Point mutations in a minibinder designed against thioredoxin

The target was thioredoxin, with the sequence: MTNCIVELTDGIFKQYILESKKAVLVDFWAEWCNPCKILAPILEDIAKEYEHKLIVTKINIDKNPNTAPKYSIRGIPALLLFKNSELVGTKVGALSKVQLKDFLNLYLK

The starting minibinder had the sequence: SKREVLRTILLTINGEEDKNFAMLAFMPFFEAHPELKIHEERIKAALKSGDDEYLKRELRKFYRAVRRVQ

Backbone model:
């Protein structure tokens, strides 16, 4: 059970996005968020399927309270997609794998 | 603010506000009012349990506590 998802913190978030050569998908989550648990295994699948063009990451908003406010996050789970250091898309709420692929394929050619 | 928190609590109890969003909205208030931390712990436990009646009871307790904040 290899974890392909990179854990981000408030301290490294901005630098990680700026330095990444691939698109970065960020999952904003918390332990108390039951829909976040539904999304987690889907993200693991996506991380493997898209490994050549996408880095899947997560940030725990209880442990790292300073990043979500910067992006006006209005609910969790929230998925933010960064490409070339820029936020290009957002989704809020648990998604099916098909819905997540549809979202990613809009931005990842 | 106190007024925004009270409104969010009532909307969440009535099903008019997403409960995970409500918790996000409460987080800065809990940071500003550490005396209310027990309510944060109880609300998080209720969210995790998936038991909506438990959540409503804890939200009503939180509402009363917030009203007493000066």

All structures of the binder with its target were computed models, and the outcomes drawn from them were predictions rather than measurements.

The binder mutation Leu24Phe scored about level with the starting design. Leu24, in the binder's second helix, lay against target loop residues Ile73, Arg74 and Gly75. Phenylalanine kept Ile73 but exchanged the other two for Ile61, Ala68 and Ile76, apparently an even trade. The starting sequence remained the working design.

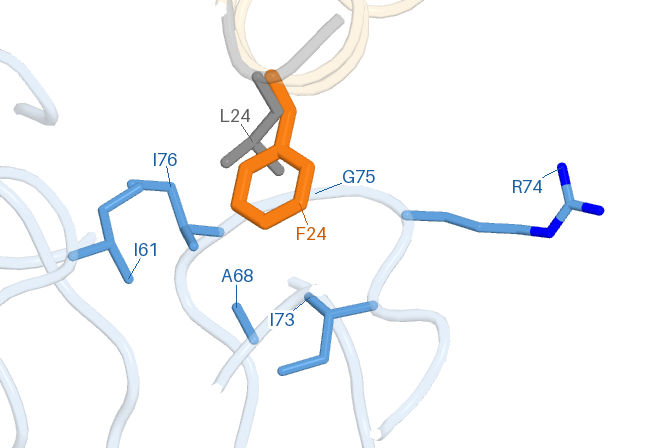
Leu24Phe, with the old side chain in gray, the new one in orange, and target Ile61, Ala68 and Ile73 to Ile76 in blue. The close-ups each come from a single predicted structure, whose polar contacts are dashed; only those that persist from model to model count as bonds in the text.

Asn20Lys, also in the second helix, was inferior by the score and was not kept. Asparagine had rested against target Trp32, whereas the lysine could not be placed with confidence. A charged side chain may have been poorly suited to this largely nonpolar patch, but the uncertain placement allowed no firm explanation.

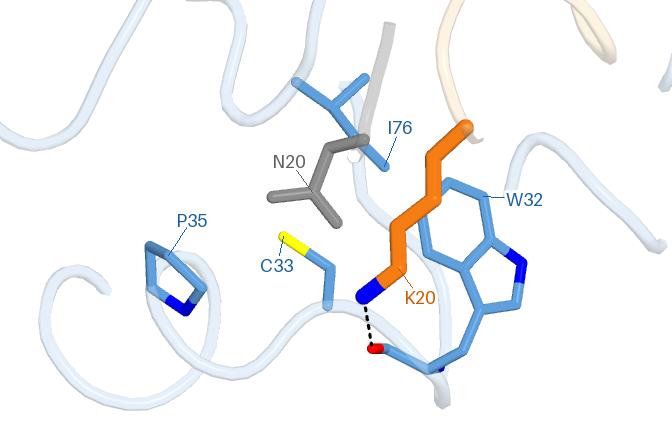
Asn20Lys with target Trp32, Cys33, Pro35 and Ile76.

The Asn20Tyr design scored far above the working design and replaced it. Tyrosine preserved the contact with target Trp32 and extended to Cys33 and to Pro35, near the start of a target helix. Aromatic rings pack well against tryptophan and proline, and fuller coverage of this surface probably contributed to the gain.

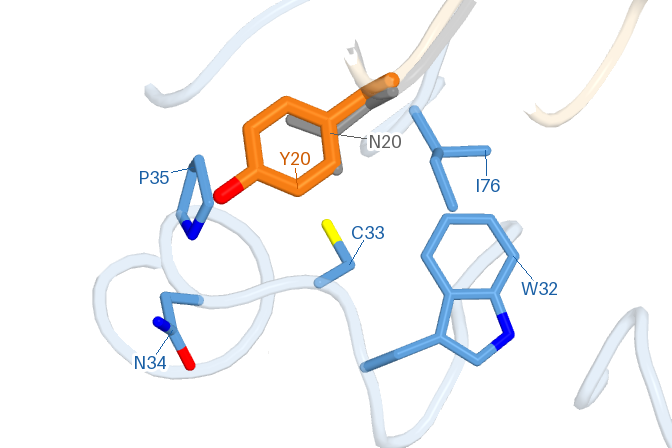
Asn20Tyr with target Trp32 to Pro35 and Ile76.

Adding Glu31Arg gave a design that was superior by the score, and the mutation was carried forward with Tyr20. The glutamate, farther along the binder's second helix, had made no lasting contact with the target, while arginine grazed target Pro65 and Asn66. Such light contact explained little, and the reversal of charge may also have mattered.

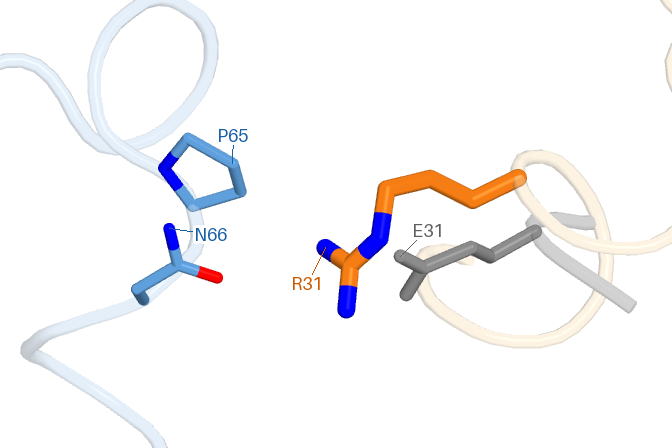
Glu31Arg beside target Pro65 and Asn66.

Met27Asp scored below the working design and was discarded. Methionine had reached from the binder's second helix to target Ile61, but aspartate held no stable contact with the target. The short, charged side chain presumably could not replace this hydrophobic packing.

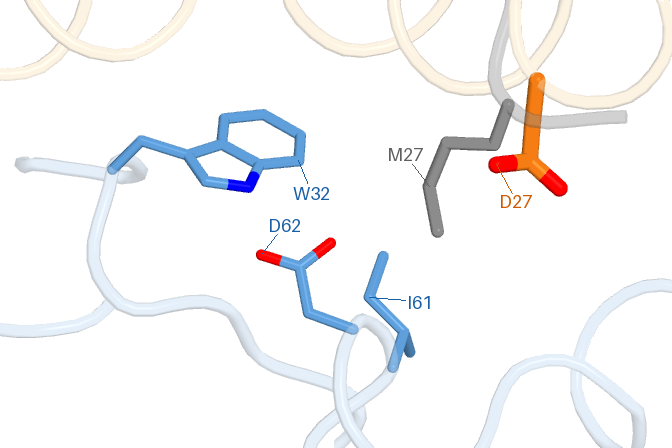
Met27Asp with target Trp32, Ile61 and Asp62.

By the score, Phe21Ala was superior, and it joined Tyr20 and Arg31 in the working design. The phenylalanine in the second helix had leaned on target Arg74, whereas alanine only brushed Arg74 and Gly75. Binder Leu24 meanwhile gained packing against Arg74, a partner it had also had in the starting design. Removing the ring may have let the helix sit more comfortably against this target loop.

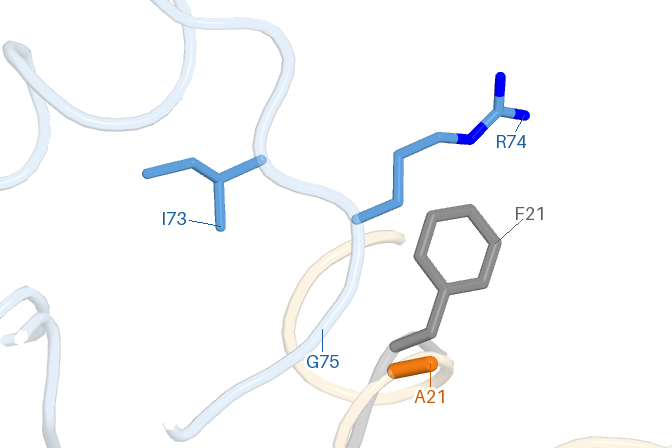
Phe21Ala beside target Ile73, Arg74 and Gly75.

With Met23Tyr, the design scored far below the working design, so methionine was retained. Both side chains, projecting from the second helix, lay against target Trp32, and the contacts therefore did not account for the loss. One possibility was that flexible methionine fitted beside the tryptophan in a way that a bulky, rigid ring could not.

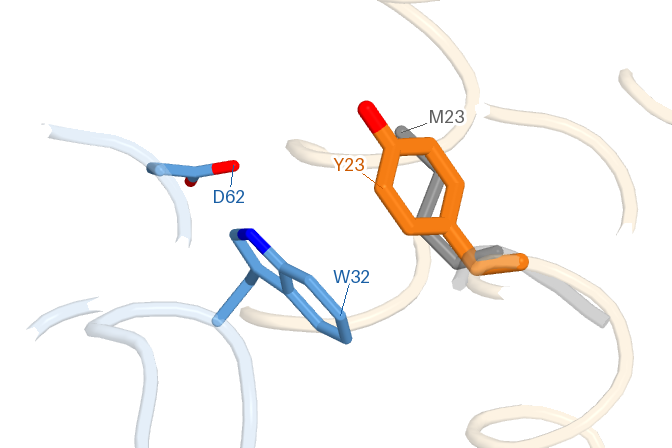
Met23Tyr with target Trp32 and Asp62.

Tyr20Thr was markedly inferior by the score and was rejected. Threonine still touched target Trp32, and it both packed against Ile76 and formed a hydrogen bond to that residue's backbone. However, it gave up the contacts of tyrosine with Cys33 and Pro35, for which the new interactions seemingly did not compensate.

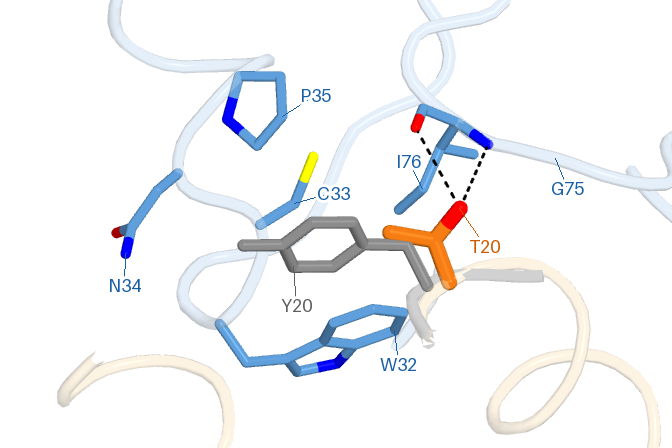
Tyr20Thr with target Trp32 to Pro35, Gly75 and Ile76.

In the binder's third helix, Lys44His scored below the working design and was not adopted. Lysine had lain along target Trp32 while forming a salt bridge with target Asp62. Histidine kept the packing and added a hydrogen bond to Trp32, and binder Lys48 picked up a contact with target Glu31. The salt bridge was lost, however, which was the likely cost of a shorter and mostly uncharged side chain.

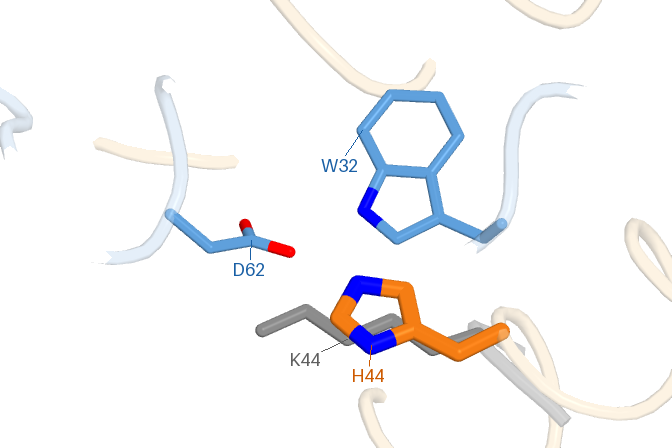
Lys44His with target Trp32 and Asp62.

The Leu24Trp design scored far below the working design, which kept its leucine. Tryptophan retained the contacts with target Ile73, Arg74 and Gly75, added Ile61, Ala68 and Ile76, and hydrogen bonded to the backbone of Ile73. Nothing in this broader set of contacts explained the result. Since phenylalanine had been tolerated in the starting design, the larger indole may have exceeded what the site could hold without strain.

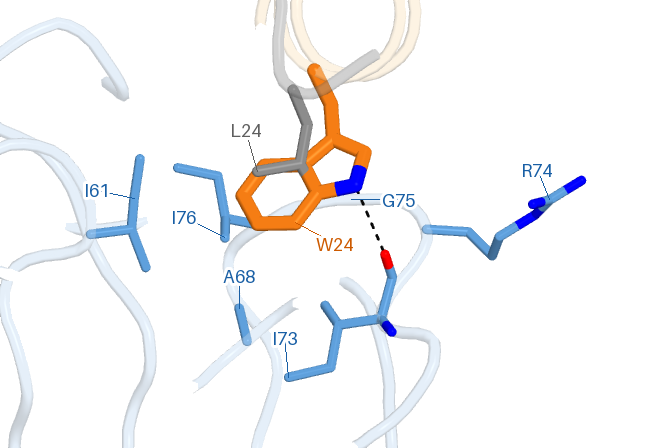
Leu24Trp among target Ile61, Ala68 and Ile73 to Ile76.

Tyr20Gln proved inferior by the score and was set aside. Glutamine was long enough to reach target Cys33 and Pro35, but it lacked the contact that tyrosine made with Trp32. This suggested that covering only part of the patch was less favorable than spanning it with a ring.

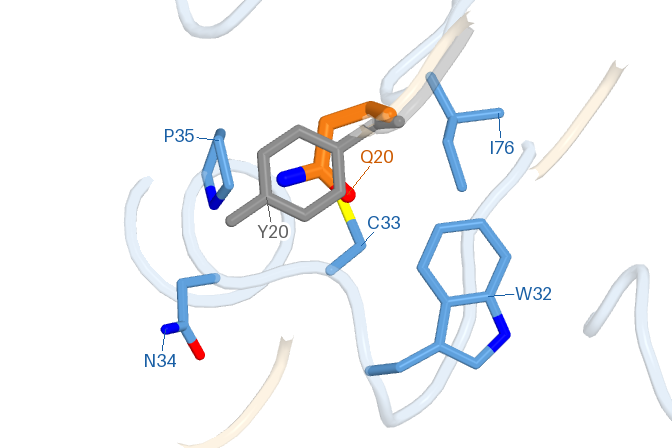
Tyr20Gln with target Trp32 to Pro35 and Ile76.

Ala21Ile scored below the working design, and alanine stayed. Like alanine, isoleucine made only glancing contact with target Arg74 and Gly75, although binder Leu24 gained a contact with target Ile76. These changes offered no clear cause. Taken together with the result for phenylalanine, the outcome pointed to a preference for a small side chain at binder position 21.

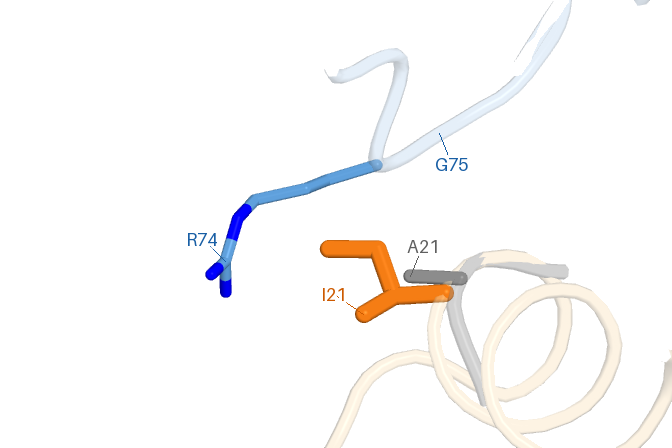
Ala21Ile beside target Arg74 and Gly75.

A design carrying Tyr20Val was far inferior by the score and was dropped. Valine lay against target Trp32 and Ile76 but did not reach Cys33 or Pro35, and binder Leu24 exchanged its contact with target Ile73 for one with Ile76. Valine resembles threonine in shape, so their similar outcomes implied that a short, branched side chain suited this position poorly, whether polar or not.

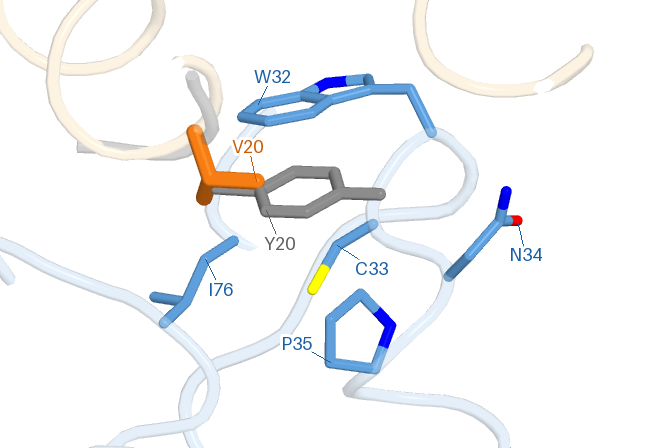
Tyr20Val with target Trp32 to Pro35 and Ile76.

Lys44Ile scored far below the working design and was not retained. Isoleucine maintained the packing against target Trp32, and binder Lys48 gained a contact with target Glu31, but the salt bridge to target Asp62 disappeared. Unlike histidine, isoleucine could offer no hydrogen bond in its place, which may explain the larger loss.

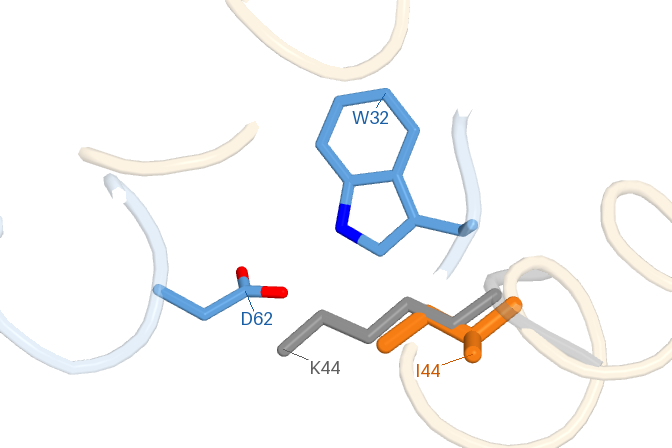
Lys44Ile with target Trp32 and Asp62.

The Tyr20Met design was inferior by the score, leaving tyrosine in place. Methionine kept the contacts with target Trp32 and Cys33 but touched Ile76 instead of Pro35, and binder Leu24 also gained a contact with Ile76. A long nonpolar chain thus appeared to be only a partial substitute for the flat ring.

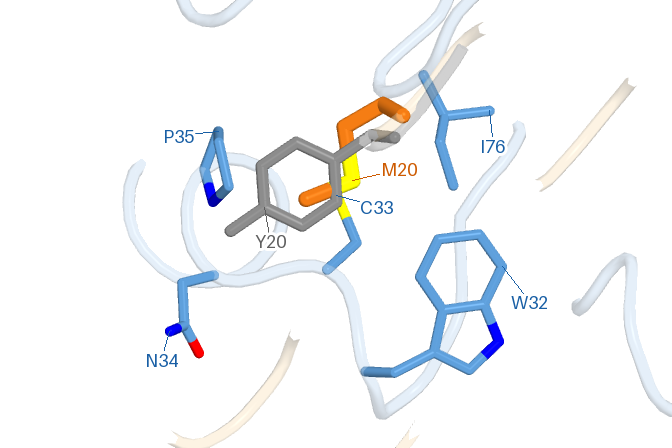
Tyr20Met with target Trp32 to Pro35 and Ile76.

By the score, Lys44Leu was greatly inferior, and lysine was kept. Leucine still rested on target Trp32 but could not pair with Asp62, and the backbone hydrogen bond between binder Lys48 and target Asn34 was also lost. As with isoleucine, hydrophobic contact alone seemed insufficient at this position.

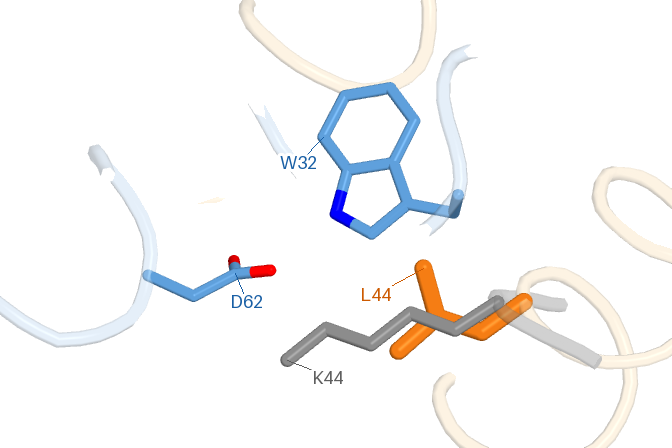
Lys44Leu with target Trp32 and Asp62.

Tyr20Phe scored below the working design and was not carried forward. Phenylalanine met the same target residues as tyrosine, namely Trp32, Cys33 and Pro35. The comparison implied that the tyrosine hydroxyl contributed something, although the contacts did not reveal what.

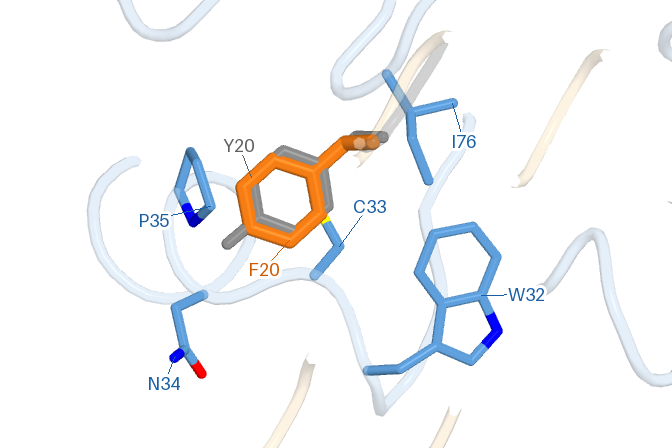
Tyr20Phe with target Trp32 to Pro35 and Ile76.

The best design overall combined Asn20Tyr, Phe21Ala and Glu31Arg. It scored far above the starting design, and its interface was predicted with confidence. Its sequence was: SKREVLRTILLTINGEEDKYAAMLAFMPFFRAHPELKIHEERIKAALKSGDDEYLKRELRKFYRAVRRVQ

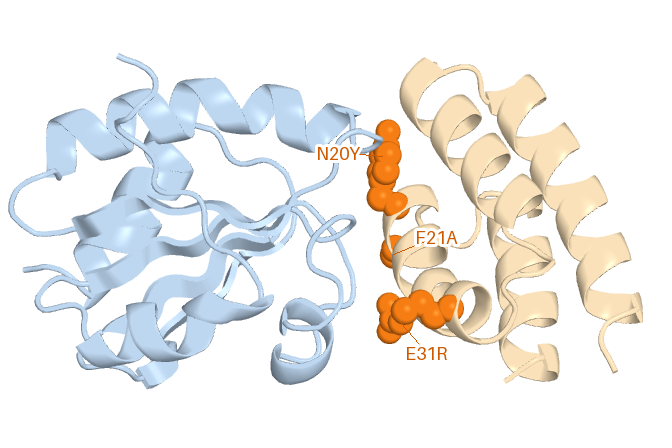
The whole final complex, with the target in pale blue, the binder in pale orange and the mutated side chains Tyr20, Ala21 and Arg31 as orange spheres.

Overall, the predictions favored a binder that surrounded target Trp32 with side chains from two helices, using Tyr20, Met23, Lys44 and Leu47. At binder position 20 they favored tyrosine, which spanned target Trp32, Cys33 and Pro35. Phenylalanine, methionine and glutamine scored below it, the shorter asparagine, threonine and valine scored far below it, and lysine was inferior even to asparagine. At position 44 they favored lysine, the only residue tried there that both packed against Trp32 and formed a salt bridge with target Asp62. Binder Leu47 and Lys48 made backbone hydrogen bonds to target Asn34, but their side chains were not varied.

Along the rest of the binder's second helix, the predictions favored a small residue at position 21, methionine at 23 and a moderately sized hydrophobic residue at 24, where leucine met target Ile73 to Gly75. They also favored nonpolar methionine at 27 against target Ile61, and arginine over glutamate at 31, which rested on target Pro65 in the final model. They disfavored bulk at 21, tyrosine at 23, tryptophan at 24, aspartate at 27 and purely aliphatic side chains at 44. Additional contacts or hydrogen bonds did not by themselves improve predicted binding, which appeared to depend more on matching the size and chemistry of each side chain to its part of the target.